The site on this PepSY domain-containing protein from Candidatus Lokiarchaeota poses a mixed chemical problem. Aromatic and aliphatic side chains lie along helices and a loop, beside a strand and several glutamates, so a binder must cover greasy surface without stranding polar groups.

Target sequence: MNESLNSLFSRWNELNAQIAQDLGSFDFESIKKIRKEQKQIENSIYDEVLLKAPQDIKQILPEECGEMEMGYEMSKNKFYFVMEAPDQDEEGPMILDAITIDSSGNVELIKDFEPPE

Starting nanobody: QVQLQESGGGLVQAGGSLRLSCAASGGTSRIAVMAWFRQAPGKAREFAAGIRWRGDSTDYEDSVKGRFTISRDNAKNTMYLQMNSLKPEDTAVYYCAAWARYPFNPGVLLYLVEYWGKGTQVTVSS

Predicted complex (target, then binder):
Amino acid sequence: MNESLNSLFSRWNELNAQIAQDLGSFDFESIKKIRKEQKQIENSIYDEVLLKAPQDIKQILPEECGEMEMGYEMSKNKFYFVMEAPDQDEEGPMILDAITIDSSGNVELIKDFEPPE
Amino acid sequence: QVQLQESGGGLVQAGGSLRLSCAASGGTSRIAVMAWFRQAPGKAREFAAGIRWRGDSTDYEDSVKGRFTISRDNAKNTMYLQMNSLKPEDTAVYYCAAWARYPFNPGVLLYLVEYWGKGTQVTVSS
């Protein structure tokens, strides 16, 4: 199947809606199953990041998304992986970067990313 | 980042009571649900009790209904588990867990994050 990034983003977000329902009813077994499918989708999206990232971004990427925090911005159809910035100041606050991929496969690095609280 | 710290575990005689606490710190504004799970020796970690962080909804595993009461104090960001009429079968490591939903930008993007405490041992002697 030619599984587009649109298709992966859509399925990931559909599973979020199901998680919200299951969380409200304390159905943690269902959430566990859904998260397993979501993790497979997250890995597939990250494989596309590794494939399509510009070389200067690719050099700094981990081999796998692992336990990165992730997000989806529906209005821009963009998926986010949040990572610790390289070469951090040893005495400063922790600096985060984000790697994004849009539905066309454009990969960007956002330095000094502040996730919403 | 949410951090969870359990306290209140210990050794107690069958029929006795304990009260567990779980203090949450860090970015707690997005917590939607908190729960207690327990893990007896050699067994899988299993749900015991859960509470919505907003509203009055709670749930309990059948074997603890009527004996355990989950509650919260949002001003202290603390969840409690009152455990009465304890039985040797309640012996386990008890874990506090939290599920948070974060909007990721304007327009309400949400993803689910789980946080777990390190656990507190409850031992019920016969």

Numbering runs sequentially along each chain and follows no antibody scheme. All structures and binding changes are computed, with nothing measured at the bench.

Initially, binder V33, F37, F47, R52, W99 and their neighbours surround target L23, F26 and F28, while CDR3 also reaches target W12, N16 and E69 to E73. The starting nanobody is the first working design.

## Round 1

Were the binder to take on S57I+R101M, the predicted result would be improved binding. In CDR2, I57 meets target F26 as serine did, but offers the ring more hydrocarbon. In CDR3, M101 only grazes target A20 and L23, like the arginine, but removes a charge beside them. Either could explain the gain, and both enter the working design.

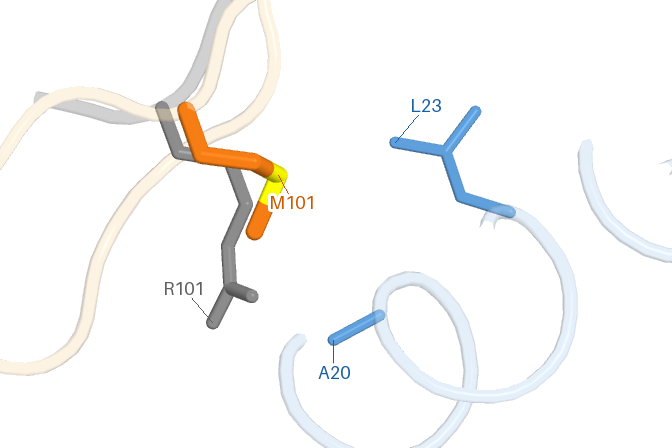
R101M beside target A20 and L23, with the old side chain gray, the new one orange and target residues blue. The close-ups each come from a single predicted structure, whose polar contacts are dashed; only those that persist from model to model count as bonds in the text.

## Round 2

Variant L110R+Y111P behaves in the model as a greatly improved binder. In CDR3, R110 keeps the backbone hydrogen bond to target N16, adding a salt bridge with E69 and a hydrogen bond to the P116 backbone. P111 gives up tyrosine's hydrogen bond to target E69 and rests against W12 and M70.

Binder L109 also gains contact with target W12 and a backbone pairing with Y72, while binder R30 and F104 loosen from the target's tail. Proline plausibly shapes the loop as arginine takes over the glutamate, though their contributions are not separated. Both are carried forward.

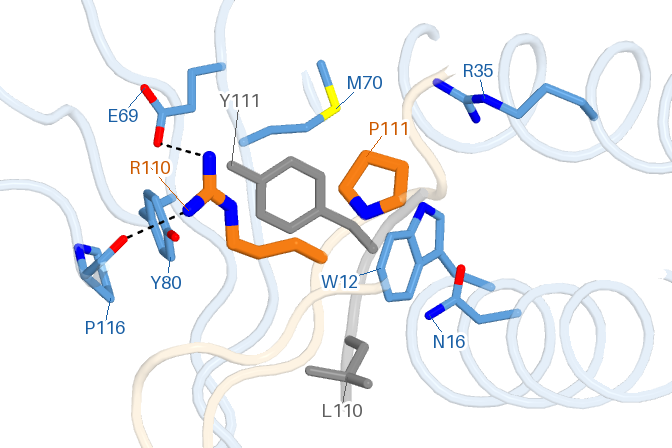
L110R+Y111P among target W12, N16, E69, M70 and P116.

## Round 3

V33M+G107N is expected to leave the binder holding the target about as tightly. M33 in CDR1 covers the same target L23, F26 and F28 as valine. N107 in CDR3 retains the backbone bond to target M74 and adds hydrogen bonds to E73 and S75, which may only repay the cost of displacing water. Neither is kept.

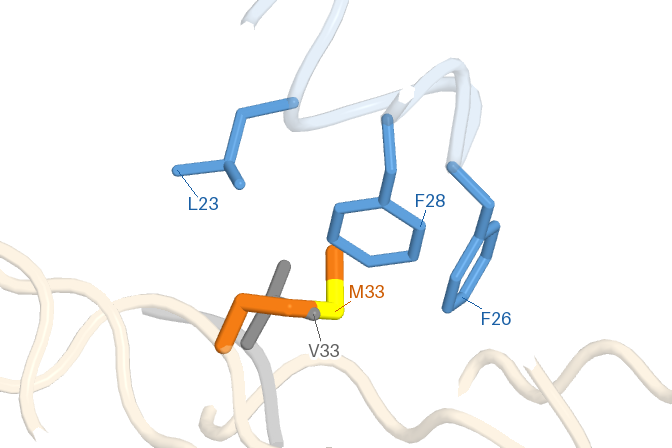
V33M against target L23, F26 and F28.

## Round 4

Introduced into CDR2, R52E+D59S is a neutral change for predicted binding. E52 loses arginine's hydrogen bond to the target G24 backbone and only skims G24 and F26, while S59 still touches F26. The lost bond appears dispensable in this pairing. The working design stays.

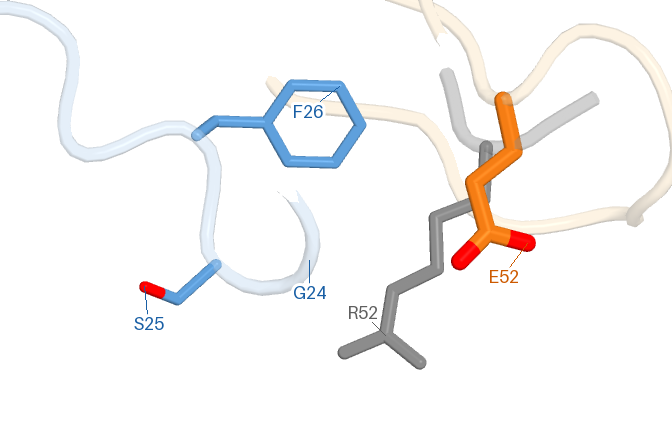
R52E near target G24, S25 and F26.

## Round 5

With I57L+L112P, the computed result is a loss of binding. L57 still meets target F26, and P112 in CDR3 adds target L23 to the existing I19 contact. These contacts do not explain the loss, although consecutive prolines might strain the loop. Both are dropped.

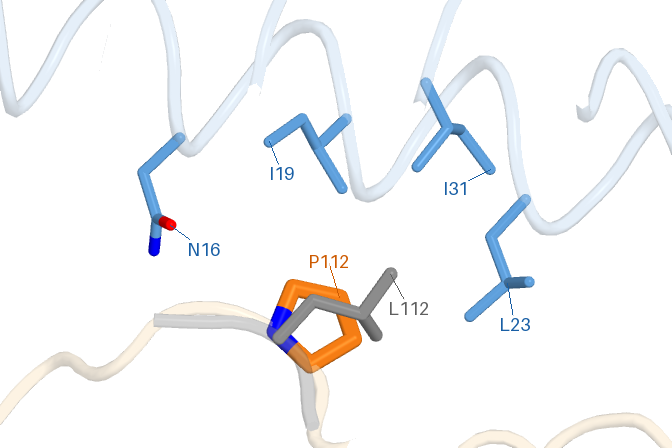
L112P near target N16, I19, L23 and I31.

## Round 6

Variant D59F+P111I is modelled as a severely compromised binder. F59 stays on target F26, but I111 leaves proline's seat on target W12 and M70 for N16. Binder L109 loses target W12 and M74, and binder V33 loses F28. Such scattered losses suggest a shifted binding pose, and the pair is discarded.

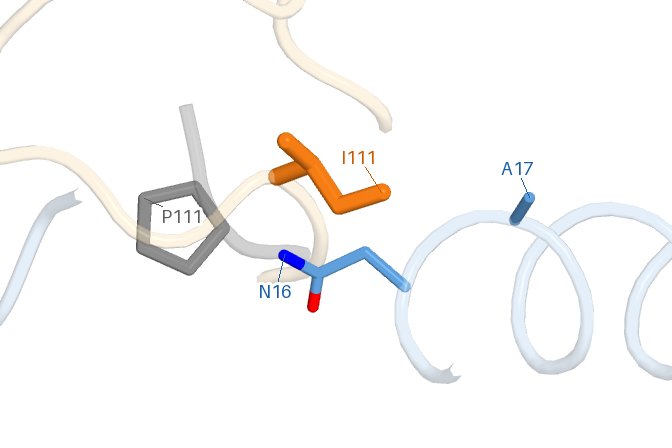
P111I near target N16 and A17, with the old binder laid onto the new pose.

## Round 7

R30Y+G50D is predicted to leave the binder holding far less tightly. Y30 in CDR1 makes fuller contact with target E117 than arginine does. In CDR2, G50 hardly reaches target F26, whereas D50 presses against F26 and F28. Burying a carboxylate against these rings is a likely cost, though it is not tested alone. Neither is kept.

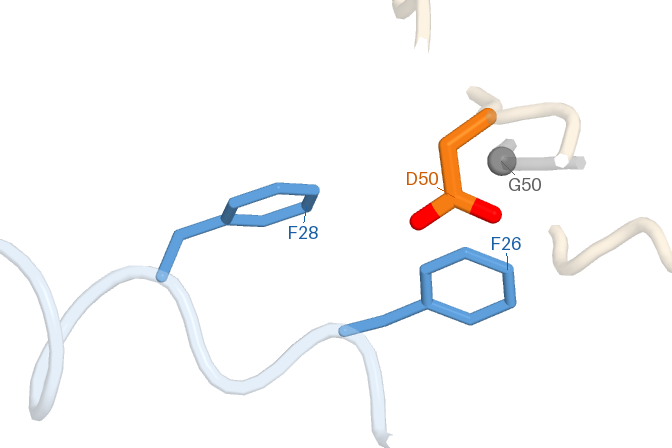
G50D against target F26 and F28.

## Round 8

Introduced into CDR3, W99F+N105G is neutral for computed binding. F99 covers target L23 and F28 as tryptophan does, suggesting that a smaller ring suffices, while G105 largely releases target P116. Elsewhere, binder R30 regains target E117 and binder F47 reaches F26, but binder V33 loses F28. The working design is unchanged.

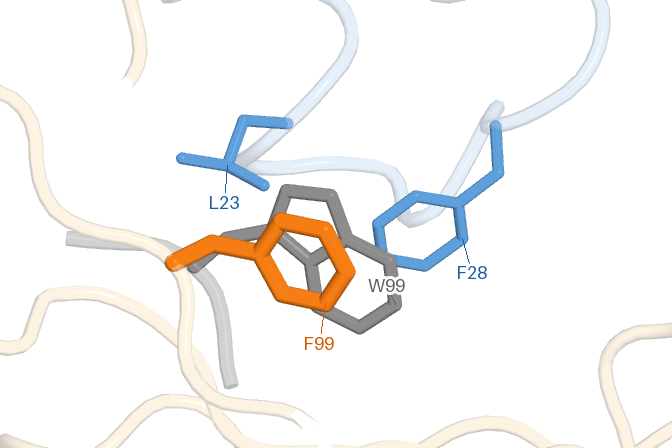
W99F against target L23 and F28.

## Round 9

Were the binder to take on I57F+P111L, the expected result would be a large loss of binding. F57 retains target F26. L111 holds target W12 but loses M70, and binder L109 again parts from W12 and M74. The resemblance to round 6 points toward a disturbed CDR3, without excluding a cost from F57. Both are dropped.

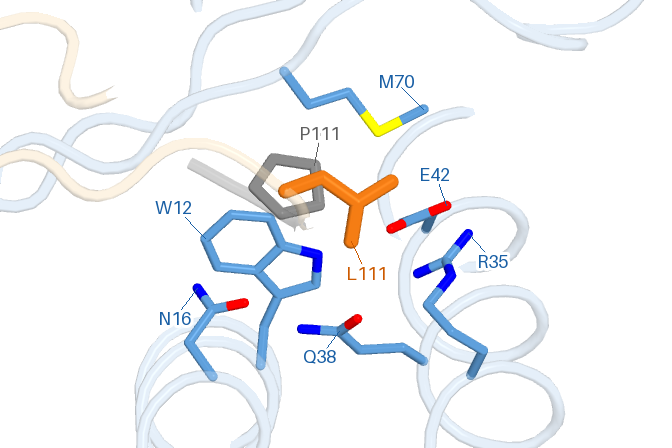
P111L among target W12, N16, R35 and M70.

## Round 10

Variant D59Y+L112F behaves as a weaker binder in the prediction. Y59 remains on target F26, and F112 extends from target I19 onto A20 and L23. Meanwhile binder M101 loses A20 and binder L109 loses M74, so the added coverage may come at its neighbours' expense. The pair is set aside.

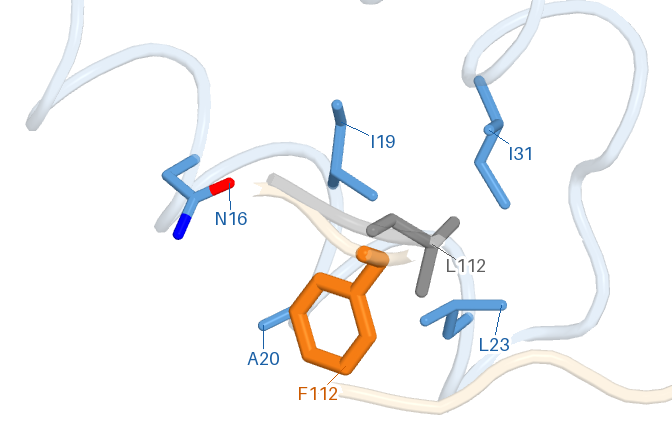
L112F against target I19, A20 and L23.

## Round 11

In the model, D59F+N105Y leaves the binder holding less tightly. F59 keeps target F26, Y105 adds target F113 to its P116 contact, and binder L109 loses target M74. An aromatic residue at 59 again accompanies a loss without reaching a new partner, but the cause is unresolved. Neither is kept.

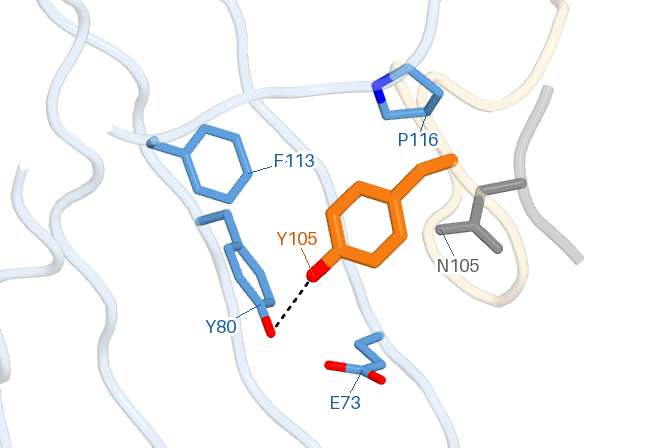
N105Y near target E73, Y80, F113 and P116.

## Round 12

Introduced into this binder, A35P+R52Y is a major setback for predicted binding. P35 in CDR1 sits closer against target F28 than alanine. Y52 still touches target G24 and F26 but lacks the hydrogen bond, and binder W99 and L112 gain target I31 and L23 respectively. Since round 4 tolerates losing that bond, backbone strain from proline or the shape of tyrosine seems a likelier cause. Both are discarded.

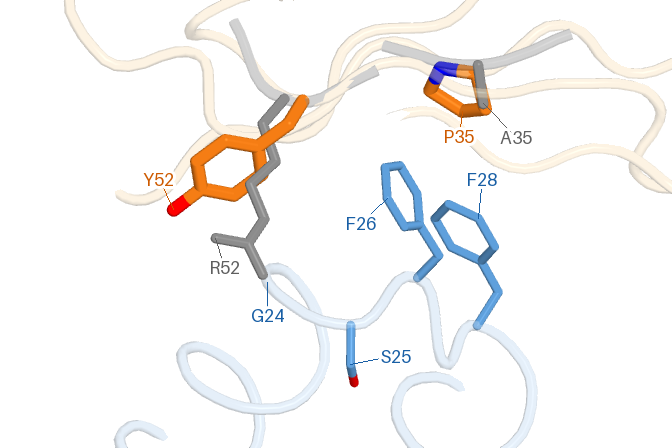
A35P+R52Y around target G24, S25, F26 and F28.

## Round 13

With R30K+L109V, the computed result is essentially no change in binding. K30, like arginine, only brushes target E117. V109 preserves the contacts with target W12 and M74 and the backbone pairing with Y72, and also touches N16 to no evident benefit. The working design stays.

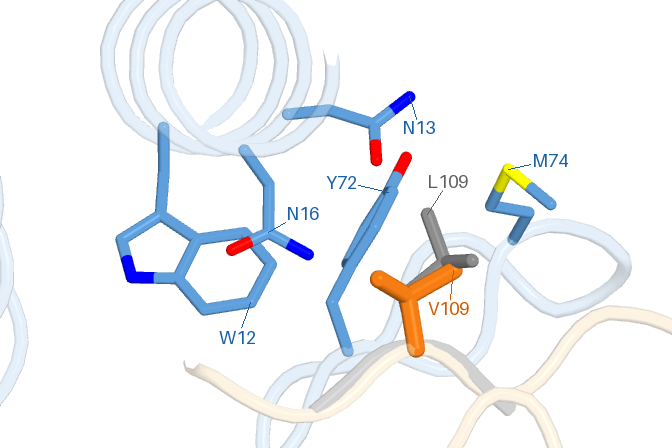
L109V among target W12, N16, Y72 and M74.

## Round 14

Variant D59Y+R110G is modelled as a compromised binder. G110 keeps the backbone bond to target N16 but forfeits the E69 salt bridge and the bond to P116. Y59 still meets target F26, and binder F104 gains target P115. Losing arginine's polar links is a plausible cost, although D59Y also appears in an earlier losing pair. Neither is kept.

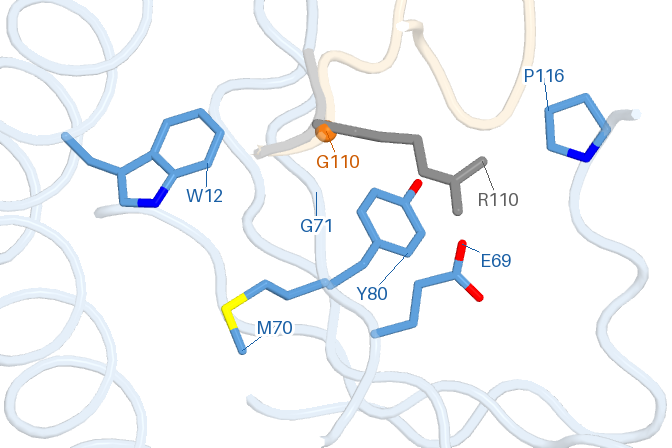
R110G near target W12, E69, M70 and P116.

## Round 15

P111L+L112W is expected to leave the binder holding about as tightly. L111 touches target W12 and R35 and pairs its backbone with M70. W112 spreads from target I19 across N16, A20 and L23, hydrogen bonding to the N16 backbone. Binder V33, M101 and L109 lose target F28, A20 and W12 respectively.

Proline at 111 is therefore replaceable in some settings, perhaps because the new contacts compensate. The pair is not adopted.

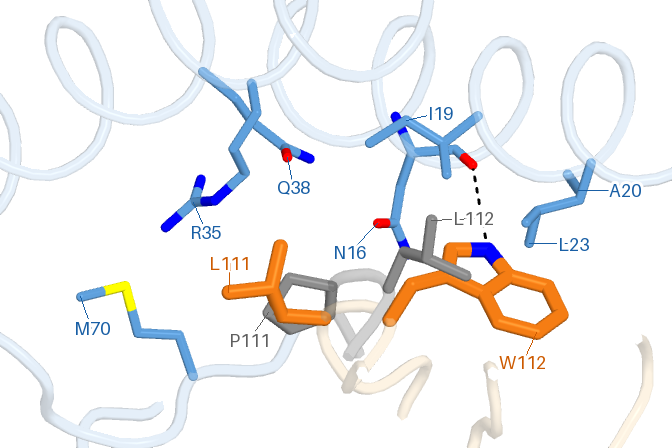
P111L+L112W among target N16, I19, A20, L23, R35 and M70.

## Round 16

Introduced into CDR3, V108I+L109Q is an improvement for predicted binding. I108 keeps target P116 and trades Y80 for E73. Q109 preserves leucine's contacts with target W12 and M74 and the backbone pairing with Y72, while adding a hydrogen bond to N16. Glutamine seems suited to this mixed surface, with methylenes for packing and an amide for bonding, though I108 may share the credit. Both are carried forward.

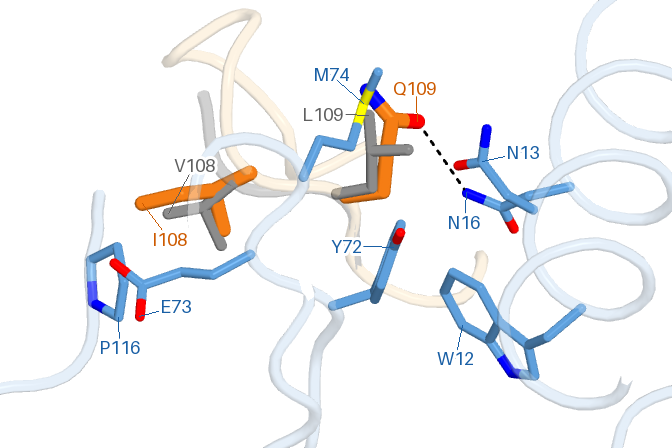
V108I+L109Q among target W12, N16, Y72, E73, M74 and P116.

## The resulting design

The best design carries S57I+R101M+V108I+L109Q+L110R+Y111P. It is predicted to bind far better than the starting nanobody, with a confidently modelled interface.

Final sequence: QVQLQESGGGLVQAGGSLRLSCAASGGTSRIAVMAWFRQAPGKAREFAAGIRWRGDITDYEDSVKGRFTISRDNAKNTMYLQMNSLKPEDTAVYYCAAWAMYPFNPGIQRPLVEYWGKGTQVTVSS

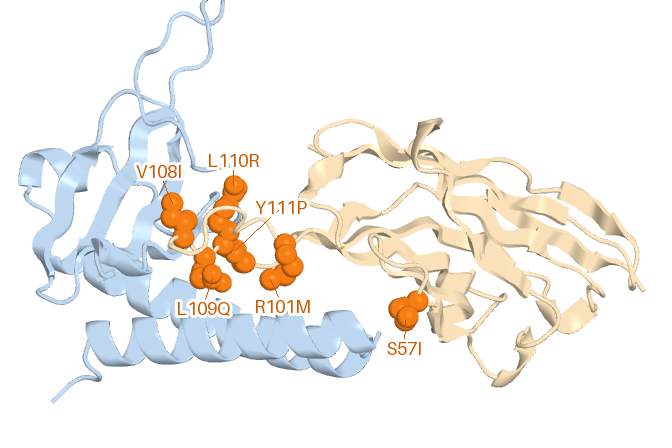
The final complex, with the target pale blue, the binder pale orange and side chains that differ from the start as orange spheres.

## What this target wants

The predictions favor hydrophobic cover for target L23, F26 and F28, supplied by binder V33, F37, F47 and an aromatic residue at 99. Isoleucine at 57 and methionine at 101 are favored as a pair.

In CDR3, they favor backbone pairing from binder 107 and 109 to target M74 and Y72. The preferred side chains are isoleucine at 108, glutamine at 109 to reach target N16, arginine at 110 for E69 and the P116 backbone, proline at 111 against W12 and M70, and leucine at 112 against I19.

Because the mutations come in pairs, individual warnings remain inferences. The predictions argue against a carboxylate at binder 50, aromatic residues at 59, A35P together with R52Y, and replacing P111 without compensating contacts. Extra contacts alone often bring no predicted gain, and the favored designs add matching polar partners while keeping CDR3 seated on target W12, M70 and M74.